Minibinder mutations against a Radical SAM protein

The target is a Radical SAM protein from Fibrobacter.

Target sequence, possibly a single domain: MKIKNLYELAILLRSKLKMAKWPFNRYGFPVFPREVILEEPPTLIEPIQRIRCCKNPNECLLCSFADDVLIKRRLRCILDEIKLYGKFKGFGGFDLSPRIRWSFQRQKFNIWLSQLATAFVALSGQKIIPNFRIGDLQTVFALESYPKNIPYVVGTLGCSKRMTPLHEFIFKTKLLITRPSHLTIYGPLREECERMMVKQGVDYNVVTDYRTRSYAQSAQRREI

Starting binder sequence: EFASEATMELITKNLLSSKNPSKKIIDFAIEIYKNTKSKKLRRKLKKYLLKHGVSEKILKEFE

In silico complex, binder last:
Amino acid sequence: MKIKNLYELAILLRSKLKMAKWPFNRYGFPVFPREVILEEPPTLIEPIQRIRCCKNPNECLLCSFADDVLIKRRLRCILDEIKLYGKFKGFGGFDLSPRIRWSFQRQKFNIWLSQLATAFVALSGQKIIPNFRIGDLQTVFALESYPKNIPYVVGTLGCSKRMTPLHEFIFKTKLLITRPSHLTIYGPLREECERMMVKQGVDYNVVTDYRTRSYAQSAQRREI
Amino acid sequence: EFASEATMELITKNLLSSKNPSKKIIDFAIEIYKNTKSKKLRRKLKKYLLKHGVSEKILKEFE
Repeated sequence: MKIKNLYELAILLRSKLKMAKWPFNRYGFPVFPREVILEEPPTLIEPIQRIRCCKNPNECLLCSFADDVLIKRRLRCILDEIKLYGKFKGFGGFDLSPRIRWSFQRQKFNIWLSQLATAFVALSGQKIIPNFRIGDLQTVFALESYPKNIPYVVGTLGCSKRMTPLHEFIFKTKLLITRPSHLTIYGPLREECERMMVKQGVDYNVVTDYRTRSYAQSAQRREI
Repeated sequence: EFASEATMELITKNLLSSKNPSKKIIDFAIEIYKNTKSKKLRRKLKKYLLKHGVSEKILKEFE
């Protein structure tokens, strides 16, 4: 079954979660009990567009660090594809963009739908490592959905080399609110982020982008 | 709806350590000032906002 309208999908997912007695907070966002959290940080990440193509899913955290178009395609098929999520080691949460230039309501909706769908994956029996993403400062309440002292994942692909003072403030605020036990970075590690994690005693690792791994292998063959 | 009191307290800790806050950070500090029920937090924020150029007249409108 494919649901093209994302608002209708959000309402349906909320209804399924409520029928299953899933907890919600005062913002109407799903709350993630510690029992659904994968406590083991990942060493391999597979992007969500490859959900059907991954050769070793039980070794990979499935992550939605992808363009919104690709994420929306998976969301529209989530009811049909839900069993595929269960083949993976864990799931890194949906990551629809909450762009700062967009209205607060649009940012909030994208985070809300992402969390509803992530909770639905958890309801199906998969373990979660939530992503670290929020939009503008007004959206920080969205991090209240998760327990303290759990692992998180963050994507850095396509980010600039340097952080602005606002980006540093937001990152430090996220660390203070969530107190991650571990932060897995998918992509380049920025010096400012590393400094803040070291200062606050947050363990971290970096996982190489799957496209970088594949190109390096292909480039070696072509040189022969 | 706005963040919980616990979350506002953590954000304020980060705010108070910011020496050269941008306008966006200042505007967010004002939003916390308007929304917090903690008198201790409001006093800390008031001192910070006055230091960074927000008039006392503006702040009294939210007290």

All structures here are predicted, and every verdict on binding is computed from their interfaces rather than measured.

The first design changes S to A at binder position 4, in the loop before helix 1. The serine hydrogen-bonds to target Y27 and E144 through its backbone, and to E144 through its hydroxyl. The result is a predicted loss. Alanine keeps the backbone bonds but cannot make the side-chain one, and farther away binder K24 and F28 lose their packing against target D136 and Q138, respectively. The hydroxyl probably helps fix the loop against the carboxylate of E144. The starting sequence remains the baseline.

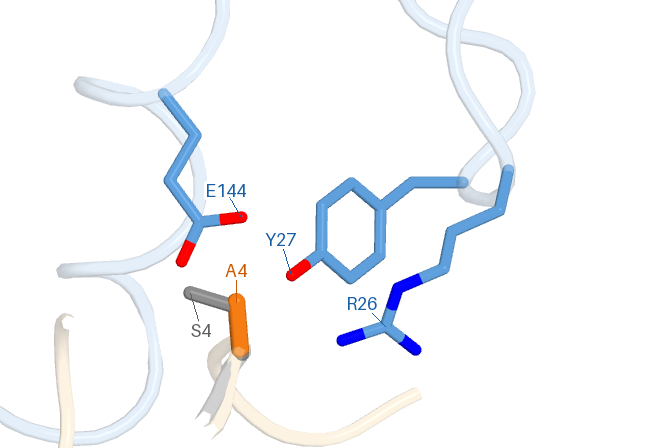
S to A at binder position 4, with the old side chain in gray, the new one in orange, and target R26, Y27 and E144 in blue. Each close-up shows one of several predicted models, with close polar atoms joined by dashes; a bond that most other predictions lack is treated as absent in the text.

The next design pairs N to D at position 14 with F to M at position 28. On helix 1, binder N14 hydrogen-bonds to target T173 and the backbone of F169, while resting against F169, K172 and L176. On helix 2, binder F28 lies against target L137 and Q138. The calculation strongly disfavors the pair and cannot place the binder reliably. Aspartate lacks the amide that donates a hydrogen bond, and methionine lacks the flat aromatic face, so either could be responsible.

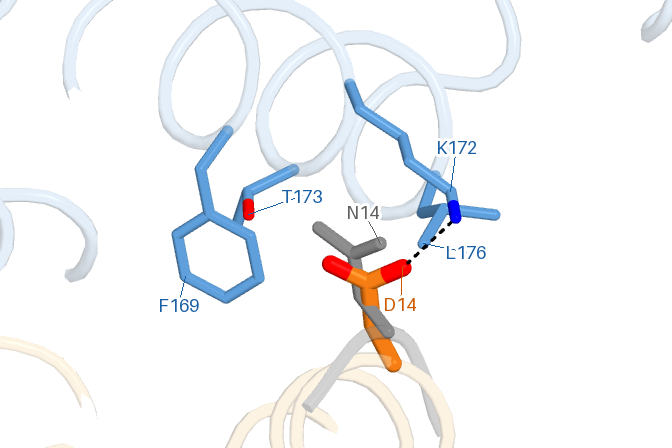
N to D at binder position 14, with target F169, K172, T173 and L176.

I to N at position 11 comes together with F to N at position 28. Binder I11, on helix 1, only grazes target V140, F169, T173 and I177, while F28 covers target L137 and Q138. A large predicted loss follows. No dependable binding arrangement emerges, so there are no new contacts to read. Polar amides plausibly suit this largely nonpolar surface poorly, though the effects of the two mutations cannot be separated.

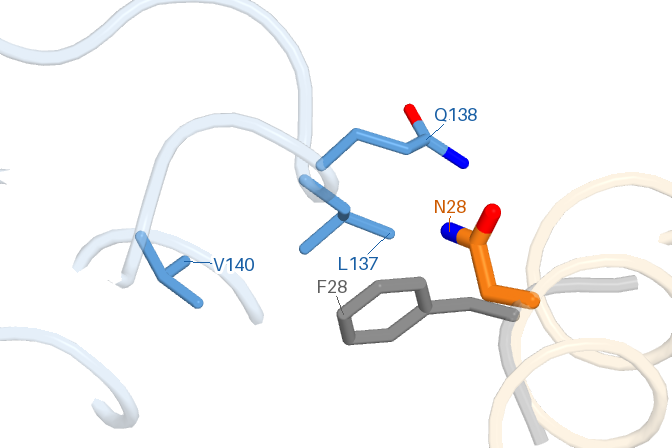
F to N at binder position 28, overlaid on the baseline pose, with target L137, Q138 and V140.

Another design changes L to V at position 10, where the helix 1 leucine lightly brushes target L176 and I177. Predicted binding is essentially unchanged. Valine sits more closely against both residues, and binder I11 settles against target V140. The added packing brings no clear benefit, and the mutation is not carried forward.

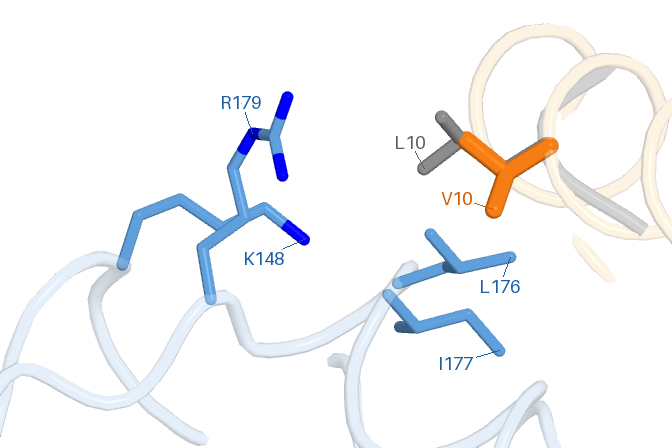
L to V at binder position 10, with target K148, L176, I177 and R179.

N to I at position 14 replaces the amide that bonds to target T173 and the F169 backbone with a branched hydrocarbon. This is expected to hurt. Isoleucine still lies against target F169, K172 and L176, and binder I11 gains contact with target V140 and I177, but the hydrogen bonds are gone. Here the extra nonpolar contact apparently fails to repay their loss.

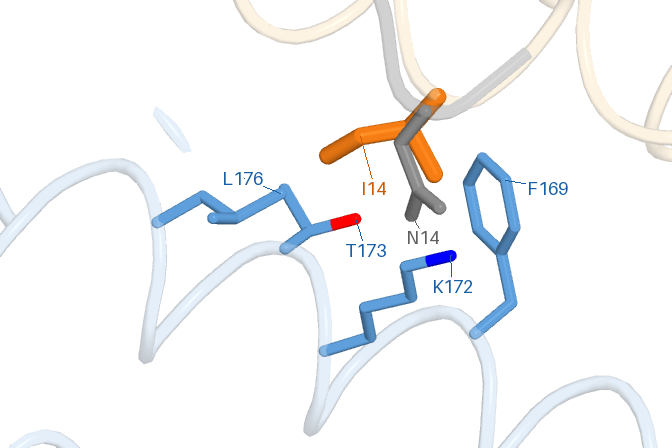
N to I at binder position 14, with target F169, K172, T173 and L176.

The following design combines F to M at position 2 with N to V at position 14. Binder F2, in the opening loop, makes a backbone hydrogen bond to target R26, and N14 bonds to target F169 and T173. The calculation puts this design about level with the baseline. M2 only skims target Q138 and F141, while V14 meets target F169 and K172 without hydrogen bonds. Binder L10 and I11 gain packing against target I177 and V140, respectively. The asparagine can therefore be replaced in some settings, although it is unclear whether valine's smaller size, the methionine or the neighboring packing compensates. Neither mutation is kept.

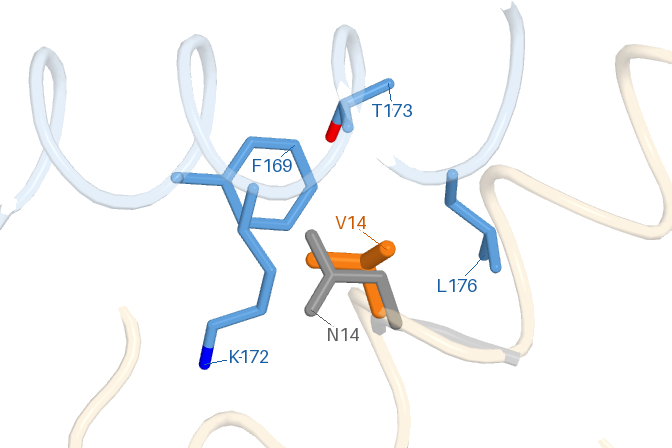
N to V at binder position 14, with target F169, K172, T173 and L176.

N to M at position 14 puts a flexible, nonpolar chain where the amide bonds to target F169 and T173. The design is disfavored by the calculation. Methionine reaches target F169, K172, T173 and L176, but hydrogen-bonds to none of them. Elsewhere, the backbone bond to target R26 shifts from binder F2 to A3, F2 meets target Q138, and binder I11 meets target V140. Touching the same neighbors seems insufficient to replace asparagine's polar interactions.

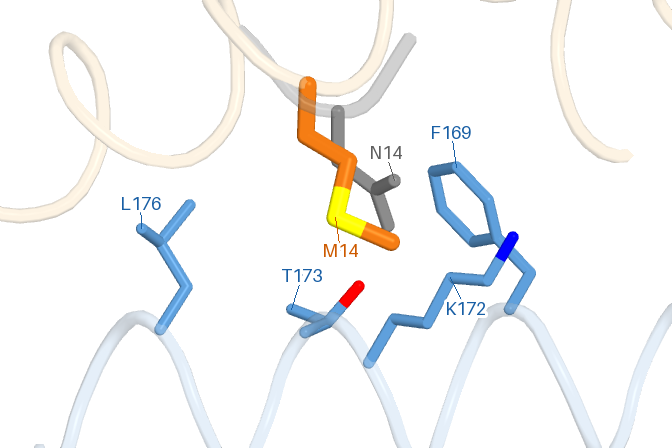
N to M at binder position 14, with target F169, K172, T173 and L176.

N to E at position 14 introduces a longer, charged side chain where asparagine lies beside target K172 and bonds to F169 and T173. Predicted binding weakens. Glutamate forms a salt bridge with K172 and keeps the packing against F169, K172 and L176, while binder I11 gains contact with target T173 and I177. A carboxylate cannot donate a hydrogen bond to a backbone carbonyl, and the new charge pair is probably a poor exchange for the original bonds.

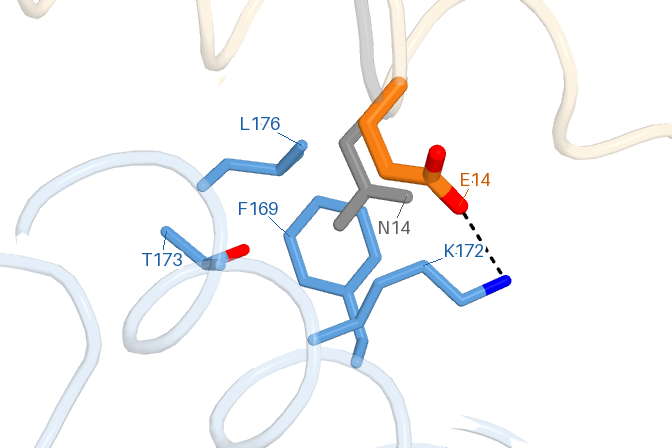
N to E at binder position 14, with target F169, K172, T173 and L176.

On helix 2, K to L at position 24 accompanies F to M at position 28. Binder K24 touches target L166 and forms a salt bridge with D136, and F28 rests on target L137 and Q138. The pair is expected to hurt badly, and the binder's placement becomes uncertain. Every design so far that replaces F28 has fared this way, which suggests that the ring matters. However, each carries a second mutation that could share the blame.

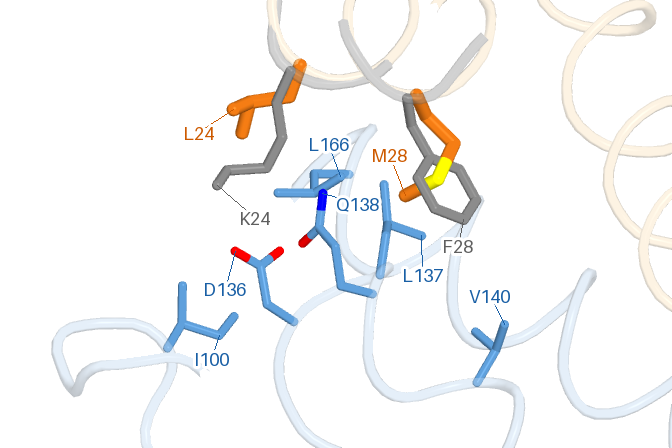
K to L at binder position 24 and F to M at position 28, overlaid on the baseline pose, with target I100, D136, L137, Q138, V140 and L166.

Next is S to L at position 17, a helix 1 site in glancing contact with target K172. The calculation shows no real preference. Despite its size, leucine also just grazes K172, while binder I11 gains contact with target V140. The position likely lies at the rim, with little for a larger side chain to grip. The starting sequence is still the baseline.

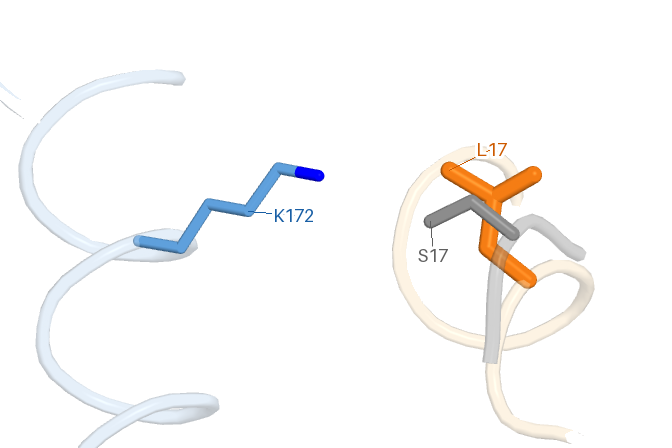
S to L at binder position 17, with target K172.

N to V at position 14 now appears with K to Y at position 24. The original residues supply the hydrogen bonds to target F169 and T173 and the salt bridge to target D136, respectively. The predicted loss is large, with no trustworthy model of the complex. Since V14 is tolerated alongside M2, suspicion falls on the bulky tyrosine, or on removing polar contacts from both helices at once.

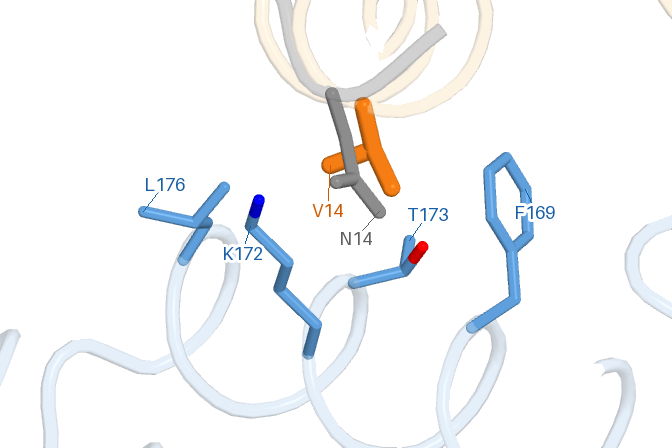
N to V at binder position 14, with target F169, K172, T173 and L176.

A to E at position 6 alters a residue near the start of helix 1 that has no consistent contact with the target. This brings a predicted gain. Glutamate reaches target K148 and forms a salt bridge, and binder L10 closes against target I177. The likely advantage is that it adds a complementary charge without giving up an existing side-chain interaction. This design becomes the baseline.

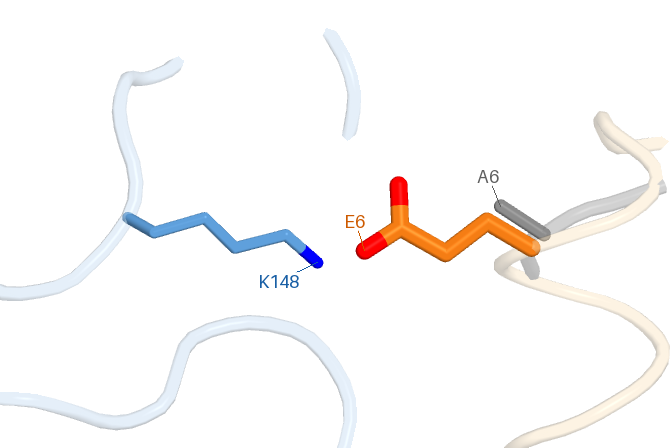
A to E at binder position 6, with target K148.

With E6 in place, S to F at position 17 puts an aromatic ring where serine brushes target K172. The calculation disfavors it. Phenylalanine makes the same marginal contact, so the contacts do not explain the loss. The baseline keeps its serine.

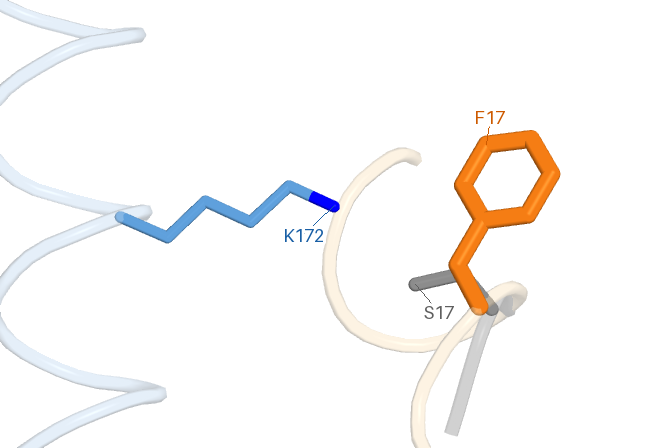
S to F at binder position 17, with target K172.

The next design joins I to A at position 11 with K to Q at position 24. In the current baseline, binder I11 rests against target V140, and K24 touches target L166 and pairs with the charge of D136. Together the mutations are expected to help. A11 only skims target T173 and I177, and Q24 keeps the L166 contact without the salt bridge. Binder T7 and F28 now both reach target V140, while binder F2 trades backbone bonds to target R26 and Y27 for packing against Q138. A smaller residue at position 11 may let its neighbors settle closer, but neither mutation is tested alone. Both join E6 in the new baseline.

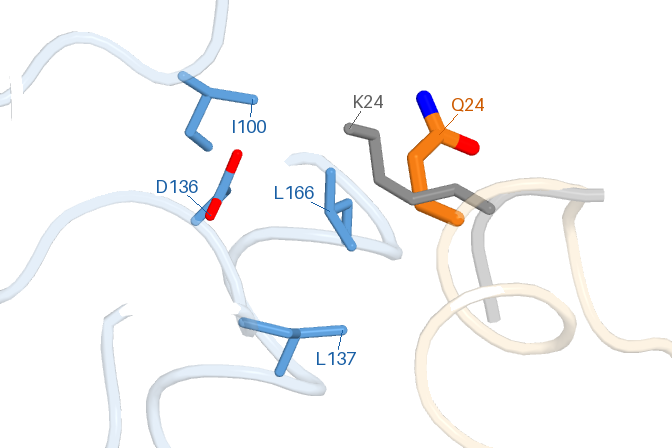
K to Q at binder position 24, with target I100, D136, L137 and L166.

A to P at position 3 is combined with L to I at position 10. Binder A3, in the opening loop, lightly touches target R26, Y27, F141 and E144, and L10 lies against target I177. The outcome is a large predicted loss. Proline presses against target V140 and F141, and isoleucine against target L176 and I177. Binder F2 regains its backbone bond to target R26 but leaves Q138, and binder F28 loses target V140. The rigid proline may redirect the loop and disturb the packing around V140, though a contribution from the beta-branched isoleucine in the helix cannot be excluded. Both mutations are dropped.

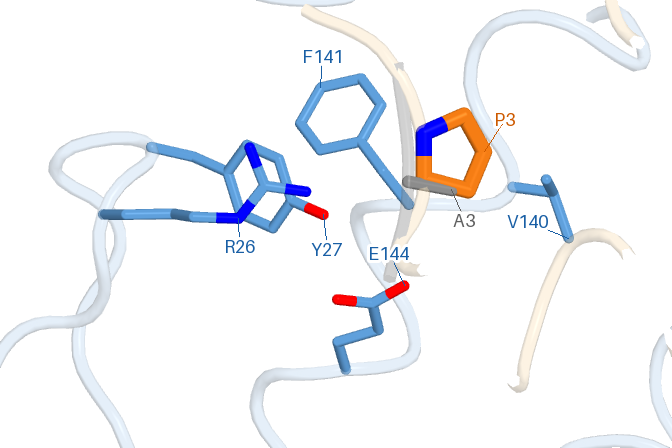
A to P at binder position 3, with target R26, Y27, V140, F141 and E144.

The best design overall carries A to E at position 6, I to A at position 11 and K to Q at position 24. The calculation strongly favors it over the start and models its interface with confidence.

Final binder sequence: EFASEETMELATKNLLSSKNPSKQIIDFAIEIYKNTKSKKLRRKLKKYLLKHGVSEKILKEFE

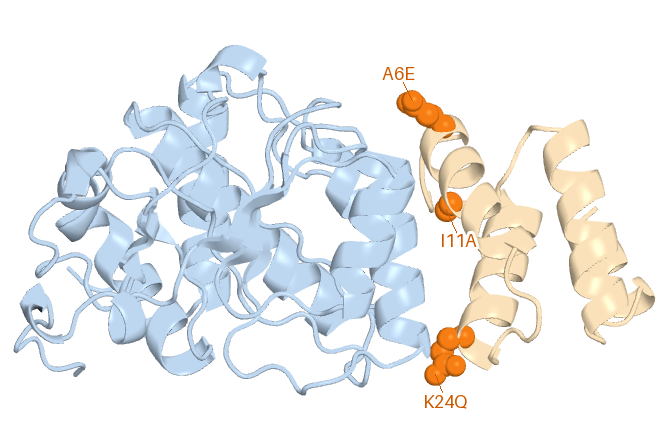
The final complex, with the target in pale blue, the binder in pale orange, and the side chains that differ from the start as orange spheres.

Against this target, the predictions favor well-placed hydrogen bonds set among nonpolar contacts. Near the binder's N terminus, E1 pairs with target R26, the S4 backbone bonds to target Y27 and E144, and the small hydroxyl side chains of S4 and T7 engage E144. At binder position 14, asparagine suits target T173 and the F169 backbone. Isoleucine, methionine and glutamate are each disfavored there, and valine breaks even only in the design that also carries M2. An acidic residue at position 6 is favored and reaches target K148 when introduced, although that salt bridge is not among the final model's steady contacts.

For packing, the favored arrangement puts binder T7 and L10 against target I177, L15 and I25 against target F169, and the aromatic F28 across target L137, V140 and F169. A small residue at position 11 together with glutamine at 24 is preferred, so the salt bridge to target D136 appears dispensable in that setting. The predictions give no reward for bulk at position 17. They also argue against replacing F28, placing leucine or tyrosine at 24, or pairing proline at 3 with isoleucine at 10, though all of these warnings rest on designs with two mutations.